Fitting a minibinder to a Myxococcia phosphatase

How does a small protein grip a surface that is partly oily and partly polar? This site on a phosphatase from Myxococcia offers a patch of nonpolar side chains, a rim rich in glutamine and the exposed edge of a beta strand. Covering the patch releases water, but burying the polar groups around it means replacing their hydrogen bonds.

The target sequence: MDTISTNMSVQPPKTSDESLKRTLARIAFLPTLSYQMLTRVFGREWRNQVDEHVWMGALPTNANVQDLYDDGVRGVINLCEEYAGPQRAYHKRQMSQLHLPTIDFQPPSLTQVQQALAFIDTQIQQGYQTYIHCKAGRGRSATVVLCYLLNQTSMSPQEAQEHLQRIRPRVIQDLWRRDVVQSFEALQKESQT

The starting binder, 63 residues long: MRRRARREVRRESRRNPYFLLFFLALLSPDARVTVTVRPTEETRPQVEEARRAARRIVRRLRR

Backbone model:
């Protein structure tokens, strides 16, 4: 049994006071679900396709996992420290996950970028696509995707940044200036000699 | 030691795409890094071979 899922589950109360709390929780829960569905319908994309191999975006819900599966995604890179991912949904669909917990508001390390690219390579060679996410899909995951673009194209870091902002406008600006991106670029130039 | 290990890592990486994935995960100082590969019957031998090779090489490097 998943202890995190169990801890997040709400058990029905047995007293009248507990019954009221359960009813109020259900009432609050419904508007939250409706809000999520409305934001999805009205064009707030939780995911965007980067290229033929890679998607990026926000933390997926269980329903979102089915959308990813239908897109051709069979591998997920999860950069959230705060959440390990919907393991049952991935298991059900034979989806693999690389979990690289990165402290919120900090960039991923060079090692984590290299791990992410190695994982993407396994998926490409199996004919699968990869989904790269953090919580909001704006910083941690976008930094990894930026490095992926440097690895797959001849774009400069600034060109990759601009490209990402066209694909997903919510991406944090100036990710290309981060030390990890500069270090990754230097490492690539060294390996080409 | 480093030259021989580097050649071996390069060889294994070209031979098996899962090797580098497991190798980097095993070398990671962060124990919270988790790789959950769900292979098909067809890919299972390739994945298991890569895991064994990565463990073997990392063990030698840590001695």
């Amino acid at each position: 049994m998943d202890t995190i899922s169990t801890n997040m589950s709400v058990q029905p109360p047995k007293t009248s006071d507990e019954s009221l709390k359960r009813t109020l929780a259900r009432i609050a829960f419904l508007p939250t679900l409706s809000y999520q569905m409305l934001t999805r319908v009205f064009g707030r994309e939780w995911r965007n396709q980067v290229d033929e191999h890679v998607w990026m975006g926000a933390l997926p819900t269980n329903a979102n996992v089915q959308d990813l599966y239908d897109d051709g995604v069979r591998g997920v890179i999860n950069l959230c420290e705060e959440y390990a991912g919907p393991q049952r949904a991935y298991h059900k669909r034979q989806m693999s996950q690389l979990h690289l917990p990165t402290i919120d508001f900090q960039p991923p390390s060079l090692t984590q970028v290299q791990q992410a690219l190695a994982f993407i390579d396994t998926q490409i060679q199996q004919g699968y696509q990869t989904y790269i996410h953090c919580k909001a899909g704006r910083g941690r995951s976008a930094t990894v995707v930026l490095c992926y673009l440097l690895n797959q194209t001849s774009m400069s870091p600034q060109e990759a940044q601009e490209h990402l902002q066209r694909i997903r406008p919510r991406v944090i600006q100036d990710l290309w200036r981060r030390d990890v991106v500069q270090s990754f670029e230097a490492l690539q130039k060294e390996s080409q000699t | 030691m480093r030259r021989r290990a580097r050649r071996e890592v390069r060889r294994e990486s070209r031979r098996n795409p899962y090797f580098l994935l497991f190798f980097l995960a095993l070398l990671s100082p962060d124990a919270r890094v988790t790789v959950t590969v769900r292979p098909t019957e067809e890919t299972r031998p390739q994945v298991e071979e890569a895991r064994r090779a990565a463990r073997r090489i990392v063990r030698r490097l840590r001695r």

The binder's second helix lies against the target helix bearing Q115, A118, F119 and T122, while its strand pairs with the target's at Q97 and H99. Each round makes substitutions in the current lead, the best binder so far. All structures and effects here are a model's predictions, plausible but untested by experiment.

Round 1. V33M changes a loop valine resting on target L100, and T36H changes a strand threonine whose backbone hydrogen-bonds to that of target Q97. The predicted verdict is strongly detrimental. The model finds no reliable placement for the variant, so there are no new contacts to inspect. Larger side chains may disturb the strand pairing, though either substitution could be responsible.

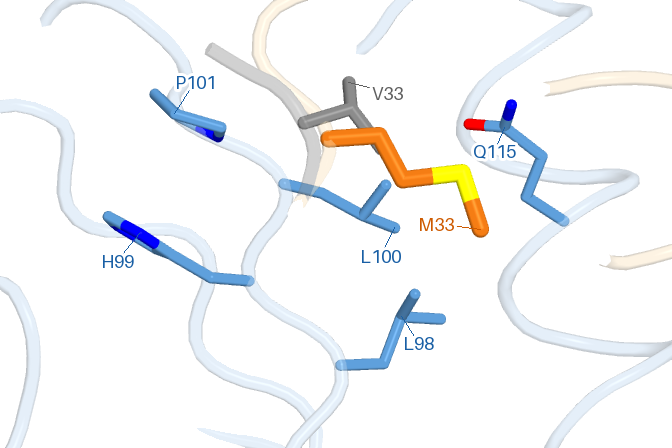
V33M near target L98, H99 and L100, with the old side chain in gray, the new one in orange and target residues in blue. The close-ups each come from a single predicted structure, whose polar contacts are dashed; some don't hold up in repeat predictions, and the text doesn't count them.

Round 2. R10L replaces a first-helix arginine with no lasting target contact. R38Y replaces a loop arginine that lies against target Y90, H91, Q94 and M95 and hydrogen-bonds to H91, M95 and S96. In silico, the pair should lower affinity sharply. The binding arrangement becomes uncertain. Losing the hydrogen bonds of the R38 side chain is one possible cause, but R10L cannot be excluded.

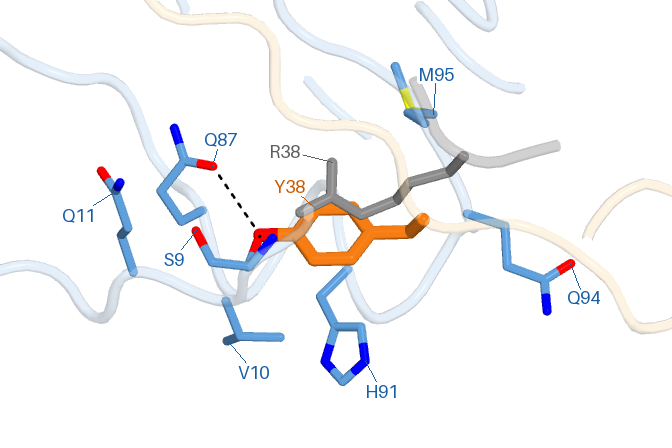
R38Y beside target Q87, H91, Q94 and M95.

Round 3. L21W alters a second-helix leucine touching target F119 and T122. R32H alters a loop arginine that forms a salt bridge with target E81 and leans on P101. The expected consequence is greatly weakened binding. The variant does not dock convincingly. Tryptophan may be too bulky to fit between the helices, and histidine is probably a poor partner for the glutamate.

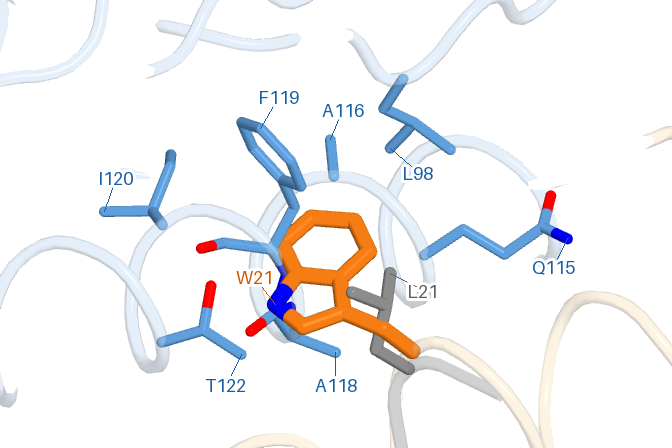
L21W among target Q115, A118, F119 and T122.

Round 4. L21V and A25V both fall in the second helix, where the leucine meets target F119 and T122 and the alanine grazes Q115. As a result, predicted affinity increases, and this variant becomes the current lead. The binder shifts: V21 sits against target A118 and F119, V25 brushes target L98 and Q115, and the unchanged V35 gains contact with target F119. Compact valines may let helix and strand close around the nonpolar patch together, though neither substitution can take sole credit.

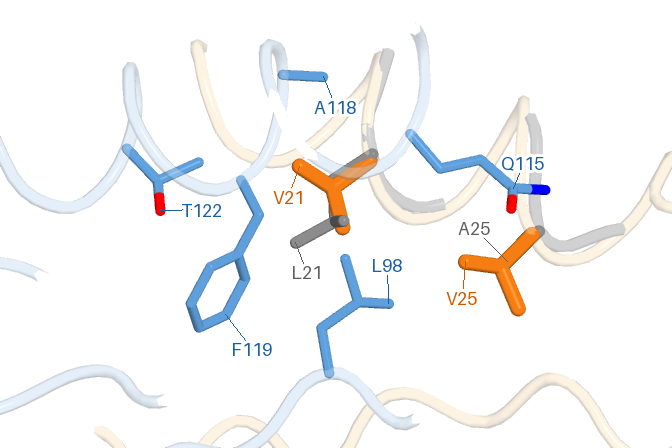
L21V and A25V facing target L98, Q115, A118, F119 and T122.

Round 5. R32H now comes alone, replacing the loop arginine that pairs with target E81 and rests on P101. Of the two designs, the better predicted binder is the current lead. Histidine only skims target H99 and P101, and the salt bridge disappears, although binder Y18 picks up a contact with target Q126. Shorter than arginine and mostly uncharged at neutral pH, histidine probably lacks both the reach and the charge to hold the glutamate.

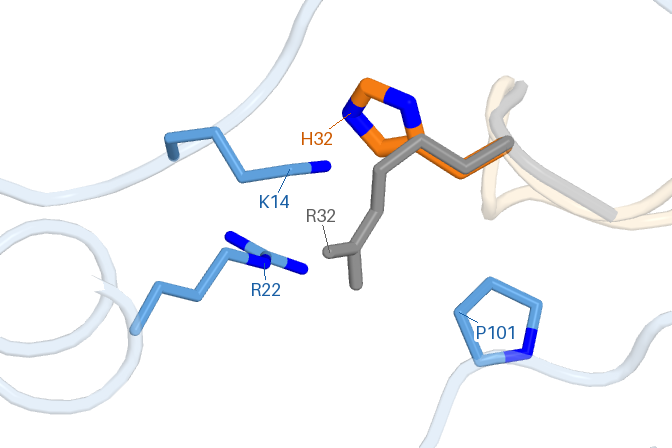
R32H with target K14, R22 and P101.

Round 6. Q46N shortens a third-helix glutamine that just reaches target Q126. Compared with the current lead, it is predicted to preserve affinity, and it is not adopted. Asparagine keeps the amide group but makes no persistent contact, which suggests that the original light touch contributes little.

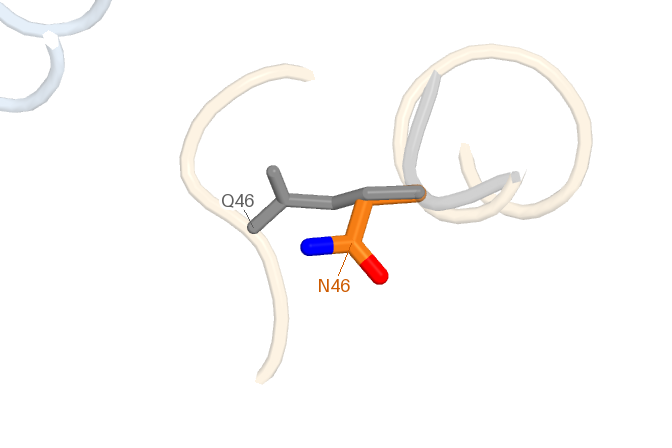
Q46N, with no target residue near enough to draw.

Round 7. R32Y and V33A change loop neighbors: the arginine engages target E81 and P101, and the valine touches L100. The computed verdict is severely detrimental. No dependable complex emerges. Tyrosine cannot supply a positive charge, and alanine offers less nonpolar surface than valine, so both may loosen the loop leading into the binder's strand.

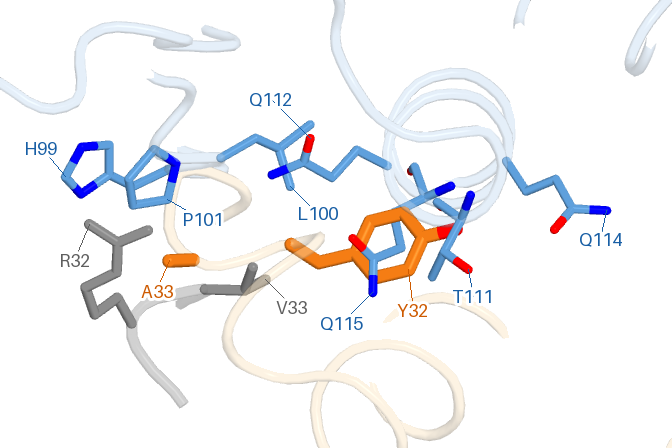
R32Y and V33A near target H99, L100 and P101.

Round 8. V33L enlarges the loop valine on target L100, while T43I replaces a third-helix threonine in faint contact with target Q126. In silico, these should lower affinity substantially. L33 still meets target L100 and I43 presses against target Q126, but the binder shifts position. The contacts alone do not explain the loss. Leucine may fit less neatly than valine, or isoleucine may cover a polar amide without offering it a hydrogen bond.

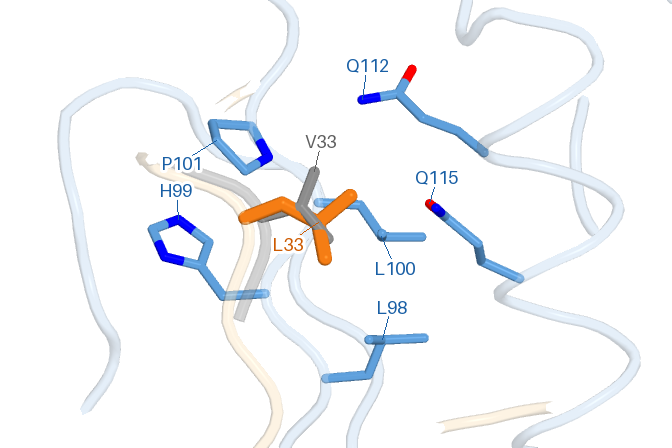
V33L beside target L98, L100, P101 and Q115.

Round 9. S28F and P39E change two loop residues, which lightly touch target Q115 and Q94, respectively. The modelled consequence is much weaker binding. With the binder's position unresolved, the cause is uncertain. Phenylalanine might crowd the target helix, while removing proline might loosen the backbone just beyond the binder's strand.

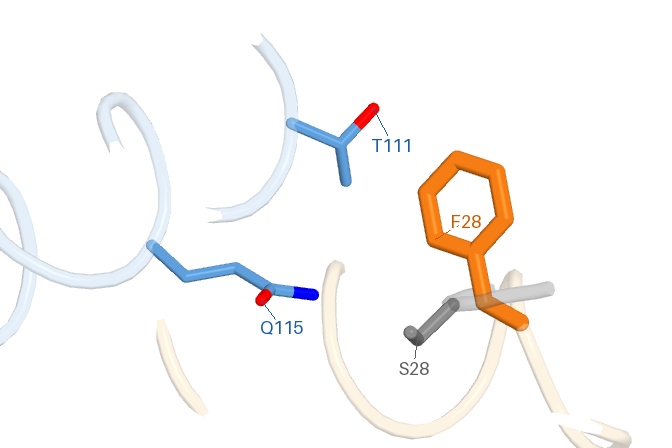
S28F with target T111 and Q115.

Round 10. L24E replaces a second-helix leucine that lies on target Q114 and Q115 and hydrogen-bonds to the latter through its backbone. T34I replaces a strand threonine paired, backbone to backbone, with target H99. As a result, computed affinity decreases steeply. The model cannot place this variant with confidence. Partly burying a glutamate's charge could be costly, although the strand substitution may also contribute.

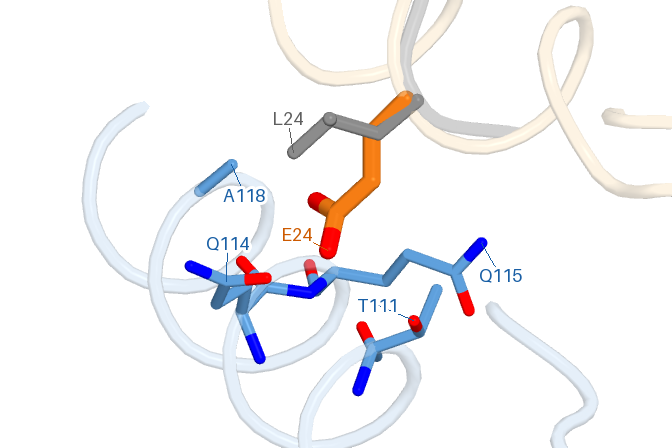
L24E near target T111, Q114, Q115 and A118.

Round 11. V25L enlarges the second-helix valine that grazes target L98 and Q115, and T36N changes the strand threonine paired with target Q97. Between this variant and the current lead, the lead is expected to bind far better. No clear docking arrangement remains. Leucine may overfill the space between the helices, and asparagine, which favors strands less than threonine does, may weaken the pairing.

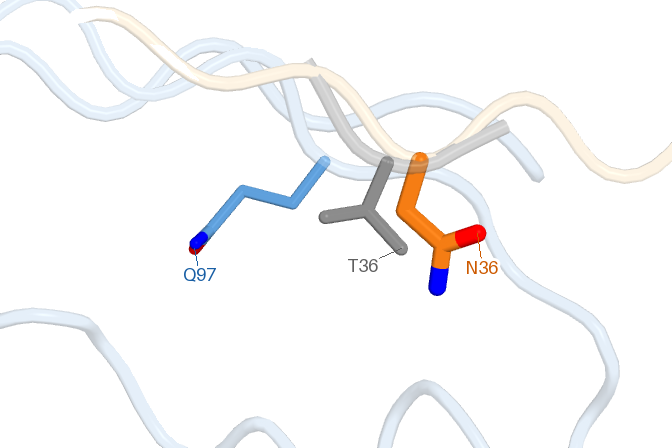
T36N opposite target Q97.

Round 12. T34Y and T36L replace the strand threonines whose backbones bond to target H99 and Q97. Relative to the current lead, they are predicted to reduce affinity greatly. The bound geometry is unreliable. Both new residues could in principle make the same backbone bonds, so side-chain shape may matter: threonine is small and branches next to the backbone, which encourages an extended strand.

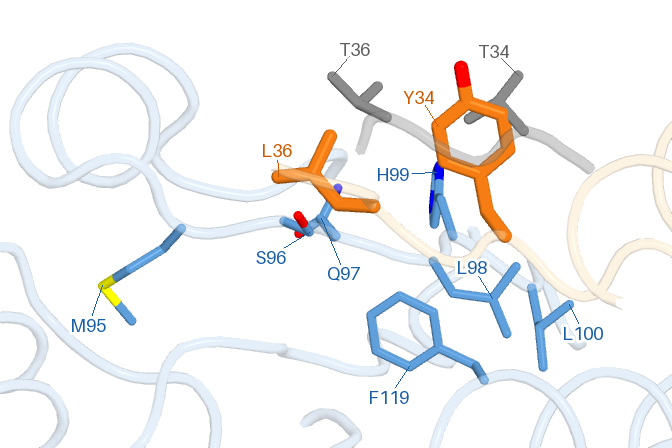
T34Y and T36L along target S96, Q97, L98 and H99.

Round 13. R32V replaces the loop arginine contacting target E81 and P101, and P39I replaces the loop proline that skims target Q94. The predicted verdict is heavily detrimental. The variant has no trustworthy position on the target. Valine cannot form the salt bridge, a likely cost given round 5, and losing proline's rigidity may add to it.

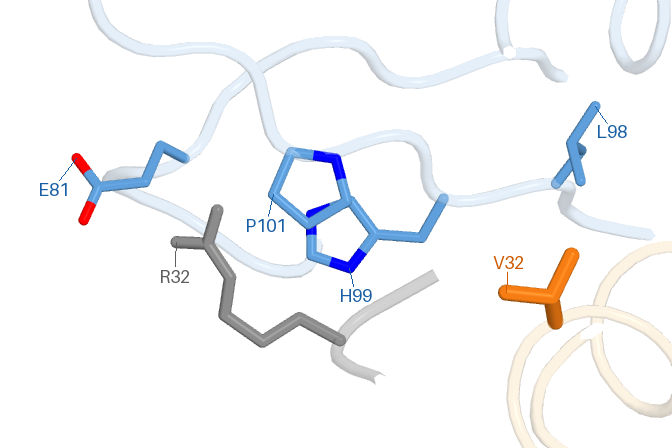
R32V near target E81, H99 and P101.

Round 14. R38H changes the loop arginine that, in the current lead, contacts target Y90, H91, Q94 and M95, with hydrogen bonds to M95 and S96. T43Q lengthens the third-helix threonine that grazes target Q126. In silico, the pair should raise affinity, and both substitutions enter the current lead. H38 keeps a smaller footprint on target H91 and Q94, while Q43 hydrogen-bonds to target Q126 and Y128. Elsewhere, binder P17 trades packing against target T122 for a backbone hydrogen bond, binder Y18 reaches target Q126, and binder L24 and V35 lose contact with target Q114 and L98, respectively. Glutamine's new bonds plausibly outweigh the losses, but its effect is not isolated.

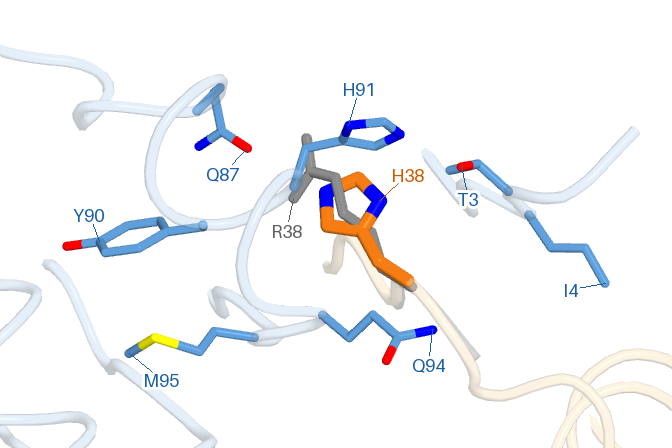
R38H beside target Y90, H91, Q94 and M95.

Round 15. F22L in the second helix and V47I in the third change residues with no sustained target contact in the current lead. The expected consequence is weakened binding. Neither new residue engages the target, yet binder Q43 loses its hydrogen bond to target Q126. Altered packing within the binder may nudge the third helix out of alignment.

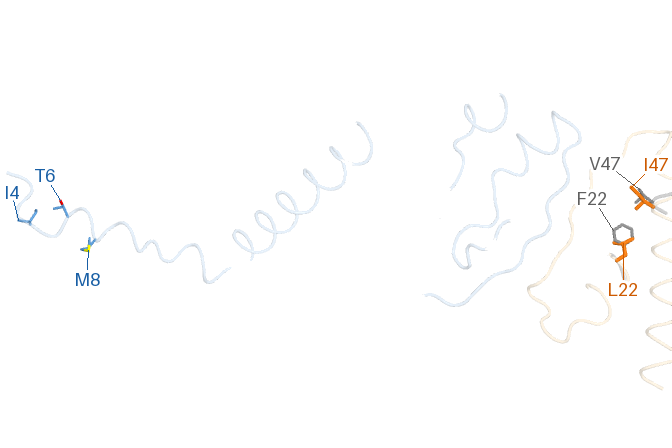
F22L and V47I with target I4, T6 and M8.

Round 16. R3P replaces an arginine near the start of the first helix that has no regular partner on the target. As a result, predicted affinity increases, and the variant becomes the current lead. Proline makes no lasting contact either, so the interface offers no direct explanation. It is often tolerated in a helix's first turn and might help define where this one begins.

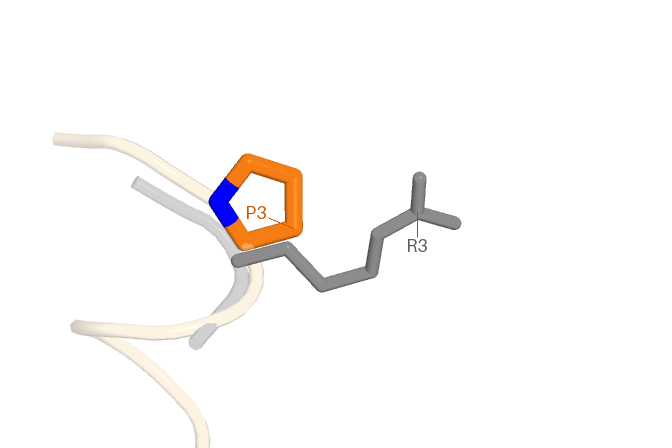
R3P, with no target residue close enough to show.

Round 17. P29G swaps a rigid loop proline, which has no stable target contact, for flexible glycine. Of the variant and the current lead, neither is predicted to bind clearly better, so the lead stays. Glycine also remains off the interface, although binder V25 settles more firmly against target Q115. This loop position appears to tolerate extra freedom.

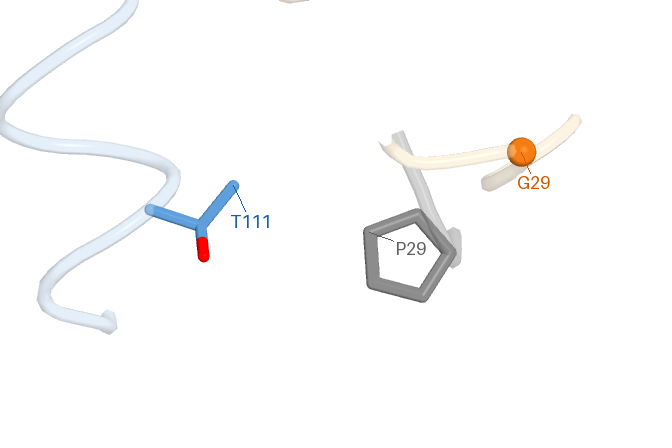
P29G near target T111.

The best design overall comes from round 16 and carries R3P, L21V, A25V, R38H and T43Q. It is predicted to bind far better than the starting design, and its interface is modelled with confidence.

The final sequence: MRPRARREVRRESRRNPYFLVFFLVLLSPDARVTVTVHPTEEQRPQVEEARRAARRIVRRLRR

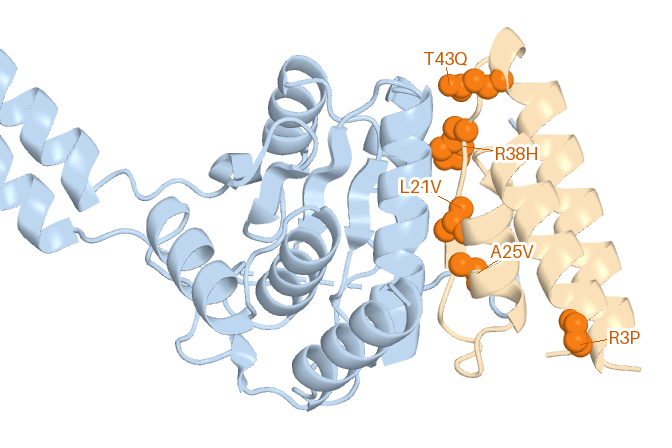
The final complex, with the target in pale blue, the binder in pale orange and the side chains that differ from the start as orange spheres.

The predictions favor compact nonpolar side chains over this target's oily patch. Binder L20, V21 and V35 cover target A118 and F119, V33 meets target L100, and L24 lies against target Q115. Valines at binder positions 21 and 25 are favored as a pair. Alongside them, binder T34 and T36 hold a strand against the backbone of target H99 and Q97.

Around the rim, the model favors polar groups with enough reach: arginine at binder position 32 for target E81, and glutamine at 43 for target Q126 and Y128, together with histidine at 38 against target H91 and Q94. In the final model, binder P17, Y18 and S28 add contacts along the target helix, while binder F22 and R51 rest on target I4.

The clearest thing to avoid, in these predictions, is losing the salt bridge from binder R32. The other warnings come from paired substitutions and are less certain: extra bulk at binder positions 21, 25 or 28, a negative charge at 24, repacking around 22 and 47, and replacing V33, P39 or the strand threonines.